User: Which surface of the target does this binder cover? The target is an antitoxin Xre/MbcA/ParS-like toxin-binding domain-containing protein from Pseudomonadota, and the design is a 77-residue minibinder.

Target: MQFATVQPVLARSDLPVITDEEAAALARTTVNLFRGWELTDAEARTLLGDMAQRTWARWKTGDIGRIDRDLRARMAILMGIHKALRYLFADPARGYAWIRKPNAAFAGRSALDVMLRGEITDLIDLRAYLDAERGAW

Starting binder: SKEIEKAAEKIKKELQEVEESLEKGGDLDKIEKSLKEIEKKIEELAKKAAEKKESKIRILYLFWIELEVLLYWRRKQ

Computed backbone of the complex, before any changes:
Amino acid sequence: MQFATVQPVLARSDLPVITDEEAAALARTTVNLFRGWELTDAEARTLLGDMAQRTWARWKTGDIGRIDRDLRARMAILMGIHKALRYLFADPARGYAWIRKPNAAFAGRSALDVMLRGEITDLIDLRAYLDAERGAW
Amino acid sequence: SKEIEKAAEKIKKELQEVEESLEKGGDLDKIEKSLKEIEKKIEELAKKAAEKKESKIRILYLFWIELEVLLYWRRKQ
Repeated sequence: MQFATVQPVLARSDLPVITDEEAAALARTTVNLFRGWELTDAEARTLLGDMAQRTWARWKTGDIGRIDRDLRARMAILMGIHKALRYLFADPARGYAWIRKPNAAFAGRSALDVMLRGEITDLIDLRAYLDAERGAW
Repeated sequence: SKEIEKAAEKIKKELQEVEESLEKGGDLDKIEKSLKEIEKKIEELAKKAAEKKESKIRILYLFWIELEVLLYWRRKQ
């Protein structure tokens, strides 16, 4: 419903600086989150900005290399999406399942369908939608 | 800041204890309760740090999320 209120791309510069240590932690946590969401490898790679198949395979084994700024930002937004879902759904299983449910706010598509468009702005839009559903500031 | 570092280290140790309990097949209800209590501690620490050095606190949240996802998987099985 509230995708239209998402701030422009320039507002993404408000994201905190993510250190190398935090980026490594983000990568490990993202792999686990994607297992919880039961994403296929292709879906996971798309959400991470068309990550190379070989790079994703290495991440799944814990072999995390350097992480560029765009990828750090994507992962931070994905963690925010998960945090919002934990807040909205008292039953964690409902939060994990929600990303695949058709949603009128997305023209009948699921949140996962929105994220699979592959742009960071799609992740930002979804995060903004969830923030509005929480009534969060 | 030394107080914030000490609190963060204590929280990290509590998360490590939860991780160990998950690895050993511990009581999932007790683990869930511990994670909820730890989440509150992380949130209070974040308020005290104000803008501070949120990187260390964000790393604690990431560790917390990792364990919450593992708990979810253990309950699903």

Model: It covers a mostly helical surface, with a largely nonpolar patch at target A25, L26, T29 and M79 and polar or charged groups at E22, R35, E38, H82, R86 and Y96. The binder's third helix supplies most contacts. All structures and binding effects here are computational predictions, not experimental measurements. Each design alters the template, meaning the best binder so far.

User: In that helix, binder E68 hydrogen-bonds to target H82 and Y96, while binder W73 lies against target R35, G36 and E38. Is E68L/W73E predicted to weaken or strengthen the association?

Model: To weaken it greatly, so the template stays. No reliable bound arrangement emerges. Leucine cannot make glutamate's hydrogen bonds, a plausible cause, but this pair does not separate the replacements.

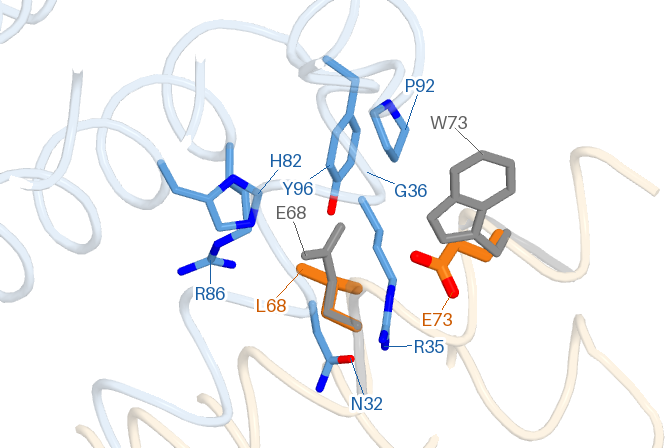
E68L/W73E overlaid on the earlier pose near target R35, H82 and Y96, with old side chains gray, new ones orange and target residues blue. Only one of the repeated predictions is pictured each time, with dashes for its possible hydrogen bonds; the text counts only contacts that most of the models share.

User: Binder L62 sits against target A25, L26, T29 and M79, and binder Y72 against target G36, A93 and Y96. Should L62W/Y72R go into affinity maturation?

Model: No; it is predicted to undermine binding severely. The binder cannot be placed with confidence. Tryptophan may be too bulky for the leucine's site, and arginine may substitute poorly for an aromatic ring.

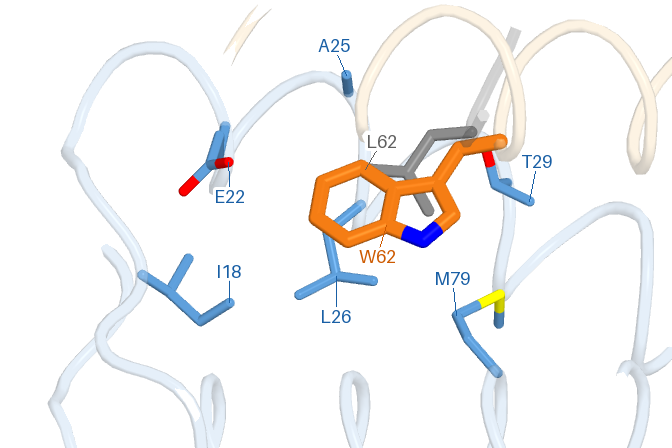
L62W among target A25, L26, T29 and M79.

User: Binder S55 hydrogen-bonds to target T19, and binder V69 touches target N32. If S55A/V69G were the only difference from the template, would predicted binding remain the same?

Model: No, it is expected to fall sharply, and the pair is dropped. The bound position becomes uncertain. Alanine removes a hydroxyl, while glycine removes a packing side chain and tends to destabilize helices; either could matter.

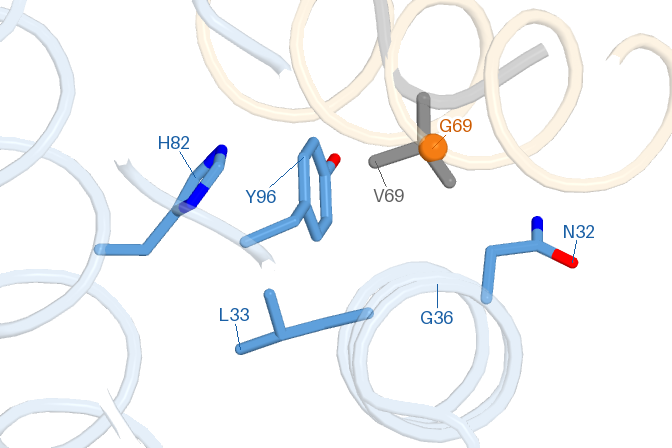
V69G near target N32, L33 and G36.

User: Binder E39, in the second helix, forms a salt bridge with target R86, and binder I65 contacts target T29 and H82. Does E39Q/I65V weaken or strengthen the modelled association?

Model: It weakens it in the prediction, so neither is kept. Binder Q39 has no stable partner, V65 retains isoleucine's partners, and binder E68 gains a salt bridge with target R86. The lost charge or the smaller hydrophobic side chain could be responsible.

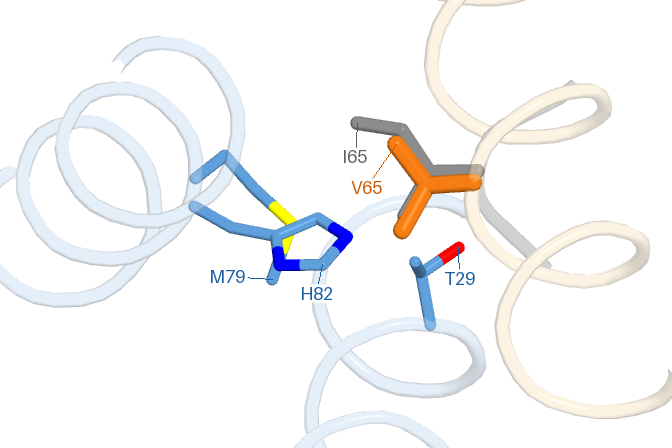
I65V beside target T29, M79 and H82.

User: What about S55A/W73E, which alters the serine bonded to target T19 and the tryptophan lying over target R35, G36 and E38? Should it go forward?

Model: Yes; it is predicted to boost binding and becomes the template. Binder A55 only grazes target T19 and E22, while binder E73 rests against target R35 and forms a salt bridge with it. Charge pairing plausibly suits this spot, though neither replacement is isolated. Their acceptance here points to E68L and V69G as the likelier problems in the earlier pairs.

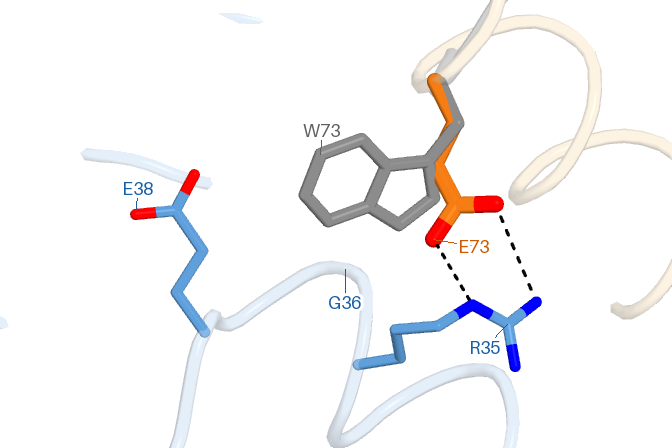
W73E beside target R35, G36 and E38.

User: Binder E68 now hydrogen-bonds to target H82 and Y96 and leans on target R86. With E68L as the only difference, would computed binding stay the same?

Model: No, it is predicted to drop steeply, so E68 stays. No dependable complex emerges, and this time a single replacement is responsible. The target's histidine and tyrosine probably need a hydrogen-bond partner, with the nearby arginine favoring a negative one.

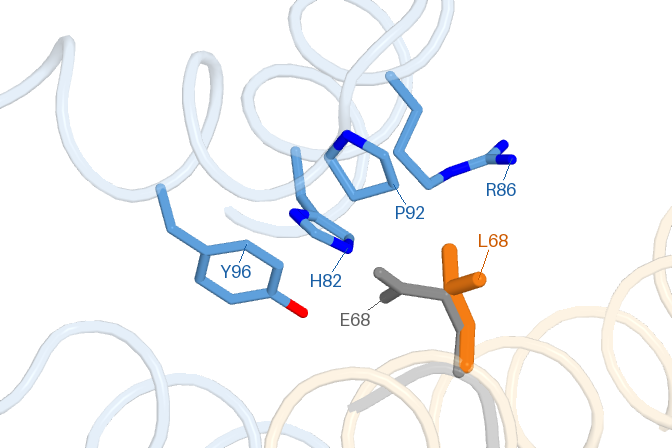
E68L overlaid on the earlier pose near target H82, R86 and Y96.

User: Binder E43, in the second helix, and A50, in a loop, have no lasting target contacts. Is E43D/A50D expected to weaken or strengthen the association?

Model: To strengthen it, and both join the template. Binder D43 brushes target K83, while binder D50 still has no steady partner. An acid near that lysine may help, but such slight contact does not really explain the predicted gain.

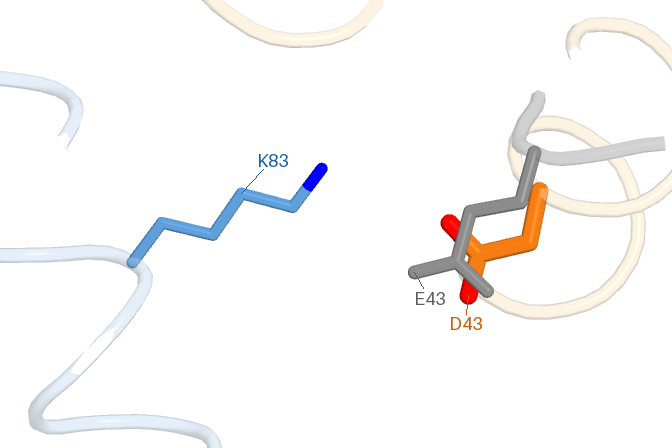
E43D near target K83.

User: Binder K41, also in the second helix, makes no consistent contact with the target. Should K41E go into affinity maturation?

Model: It is optional; predicted binding seems unaffected, and the template keeps K41. The glutamate finds no stable partner either, which probably explains why reversing the charge matters so little.

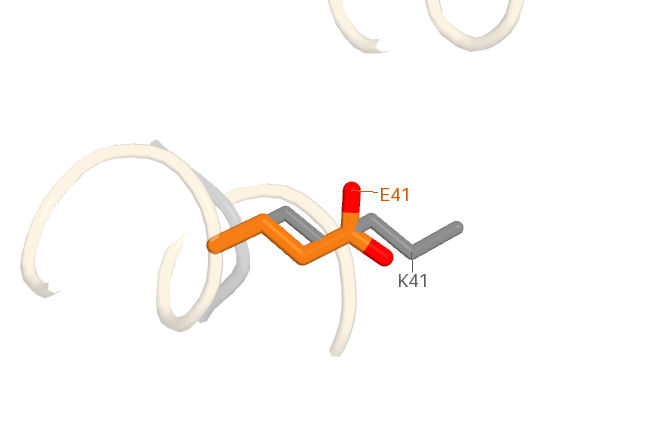
K41E, with no target residue close enough to draw.

User: Binder E39 now only skims target R86, while binder E68 makes a salt bridge to it and hydrogen bonds to target H82 and Y96. Would E39F/E68D leave predicted binding the same?

Model: Yes, about the same in the prediction, so the template is unchanged. Binder D68 keeps those polar bonds, and F39 meets target K83 and Y87. The binder shifts, bringing its E32 against target P92 and its V69 against target Y96. Its L62 loses a backbone hydrogen bond to target T29, and its Y72 leaves target G36. Gains and losses may cancel, and the carboxylate at binder position 68 seems more important than its reach.

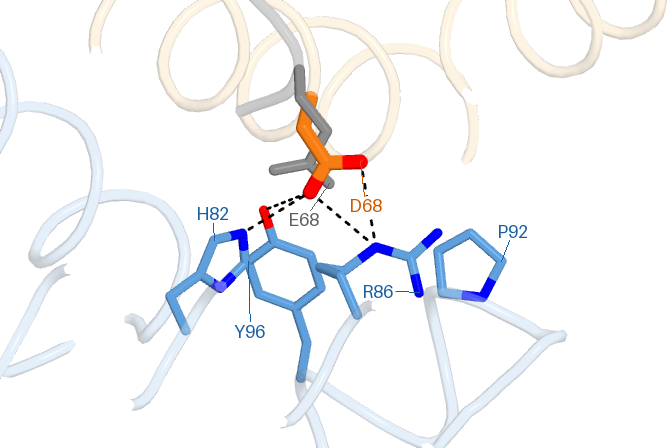
E68D beside target H82, R86 and Y96.

User: Binder V69 touches target N32 and L33, and binder Y72 covers target G36, A93 and Y96. Does V69I/Y72L weaken or strengthen the computed association?

Model: It is predicted to weaken it greatly and is set aside. Binder I69 keeps valine's partners, but L72 meets target P92 and Y96 in a shifted complex. Binder E68 loses its hydrogen bond and packing with target Y96, and binder E73 its packing with target R35. Added bulk at 69 or the missing ring at 72 may unseat these neighbors.

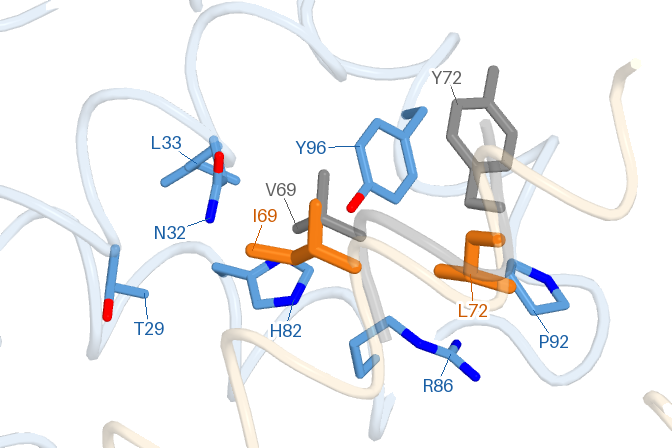
V69I/Y72L near target N32, L33, P92 and Y96.

User: In the template carrying D43 and D50, binder E68 bonds with target H82, R86 and Y96. Should E68L go forward in this background?

Model: No; it is again predicted to damage binding severely. The binder has no convincing placement, suggesting that the added replacements cannot compensate for losing this polar network.

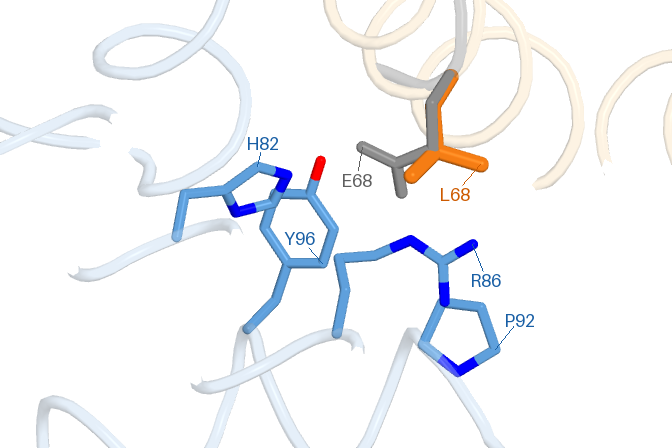
E68L superimposed on the earlier pose beside target H82, R86, P92 and Y96.

User: Binder I65 nestles against target T29, M79 and H82, and binder E73 pairs with target R35. If I65M/E73F were the only difference, would modelled binding hold steady?

Model: No, a large decrease is predicted, and the template stands. Binder M65 touches target M79 and K83, while F73 lies on target R35 and G36 without a salt bridge. Binder L62 and V69 lose packing with target T29 and L33, respectively. Poorer central fit, lost charge pairing or both may be responsible.

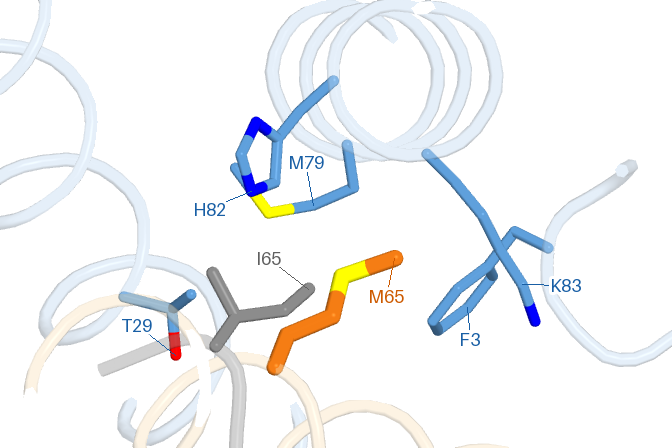
I65M among target T29, M79, H82 and K83.

User: Binder I59 rests on target E21 and E22. Is I59N predicted to weaken or strengthen the association?

Model: To weaken it substantially, so I59 stays. Asparagine scarcely reaches target E22. Binder Y72 gains target P92, but binder L62, I65 and E68 lose packing with target T29, H82 and Y96, respectively. Isoleucine probably steadies the helix against the glutamates' carbon chains: even charged residues offer nonpolar surface.

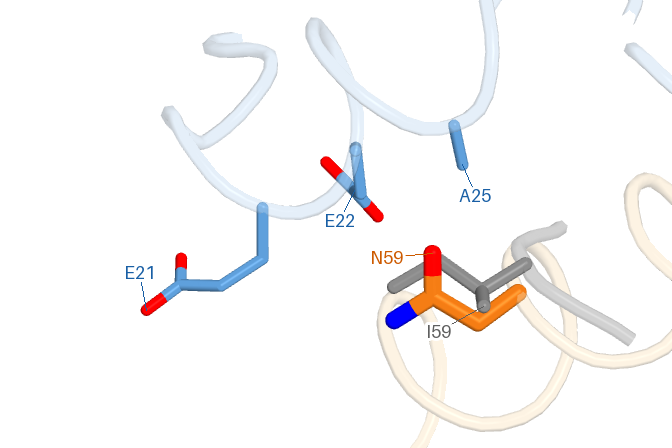
I59N beside target E21, E22 and A25.

User: Binder L62 fills the patch at target A25, L26, T29 and M79, and binder K76 forms a salt bridge with target E38. Should L62V/K76P enter affinity maturation?

Model: No; computed binding is far poorer. Binder V62 contacts target F3, A25 and L26, and P76 has no steady partner. The binder moves, its Y72 trading target G36 for P92 and its E68 losing packing with target Y96. Valine may be too short, while proline removes the charge and may distort the helix end.

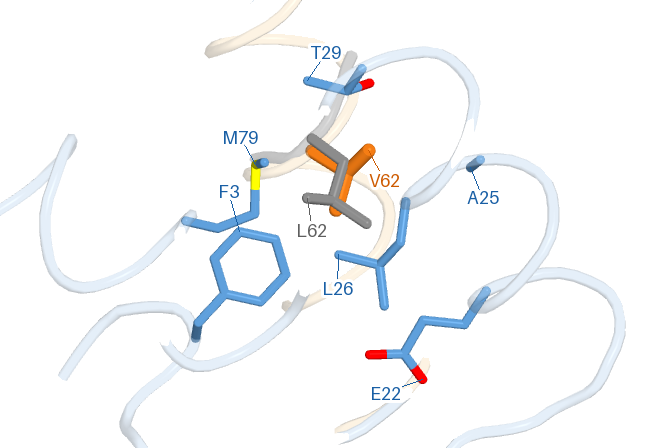
L62V near target F3, A25, L26, T29 and M79.

User: Binder L62 also has that backbone hydrogen bond to target T29, while binder E66 lightly touches target R28, T29 and N32. Would predicted binding remain the same with L62I/E66T?

Model: No, it is expected to fall greatly, so neither is adopted. Binder I62 contacts target E22, A25 and L26, and T66 hydrogen-bonds to target T29. The binder shifts, its Y72 again exchanging target G36 for P92, and its E68 and E73 lose packing with target Y96 and R35. Like valine, isoleucine branches near the backbone and misses target M79, suggesting that leucine's shape matters, although E66T may contribute.

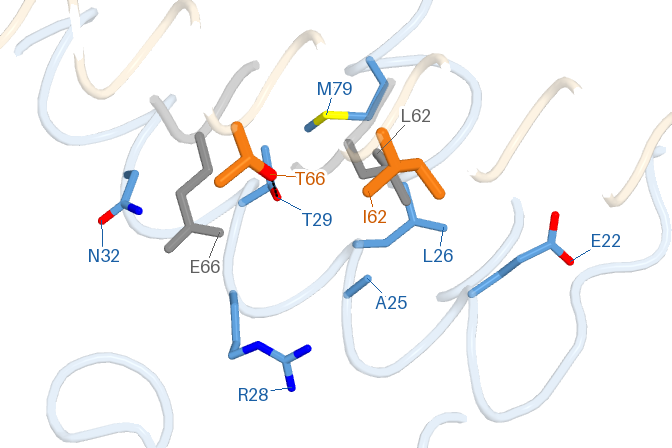
L62I/E66T near target A25, L26, R28, T29 and N32.

User: Binder E54, in the third helix, has no persistent target contact. Does E54Q weaken or strengthen the modelled association?

Model: It strengthens it in the prediction and enters the template. Binder Q54 has no persistent partner either, so contacts do not explain the gain. Removing a negative charge might act indirectly.

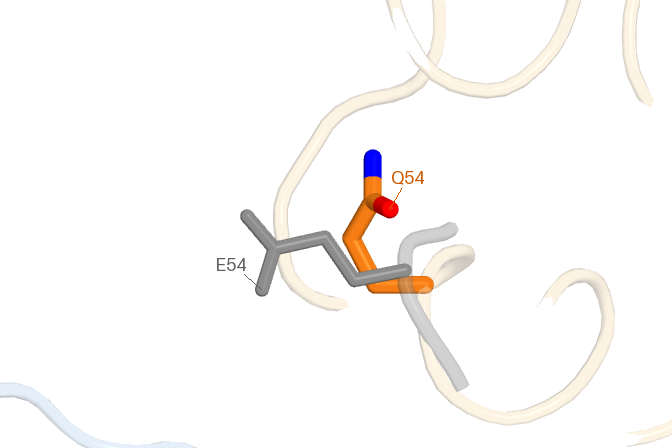
E54Q, with no target residue near enough to show.

User: Which design is best overall, and what does this target want from a binder?

Model: The best carries E43D/A50D/E54Q/S55A/W73E. It is predicted to bind far better than the start, with a confidently modelled interface.

Its sequence is: SKEIEKAAEKIKKELQEVEESLEKGGDLDKIEKSLKEIEKKIDELAKKADEKKQAKIRILYLFWIELEVLLYERRKQ

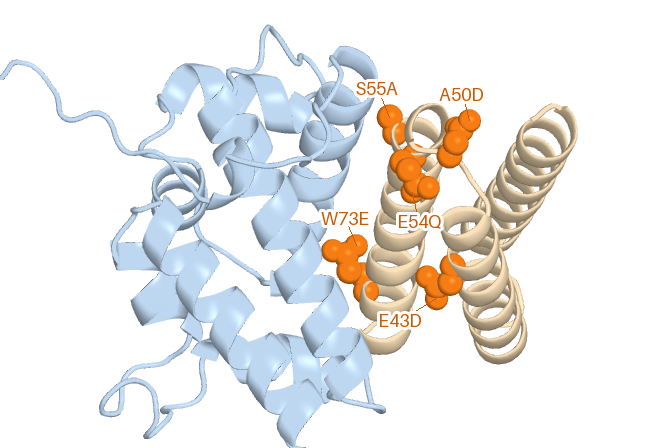
The whole final complex, with the target pale blue, the binder pale orange and side chains that differ from the start as orange spheres.

The predictions favor a closely fitted hydrophobic face on the binder's third helix: I59 against target E21 and E22, L62 on target A25, L26, T29 and M79, I65 against target T29, M79 and H82, V69 against target N32 and L33, and aromatic Y72 against target A93 and Y96. Of these, only I59 is tested alone. They also favor a carboxylate at binder position 68, facing target H82 and Y96.

Around this core, the favored design matches charges, pairing binder E39, D43, R58, E73 and K76 with target R86, K83, E22, R35 and E38, respectively. The predictions argue most directly against leucine at binder position 68 and asparagine at 59. With the less certain evidence of paired replacements, they also discourage reshaping the side chains at 62, 65, 69 and 72, or putting glycine or proline into the contact helix.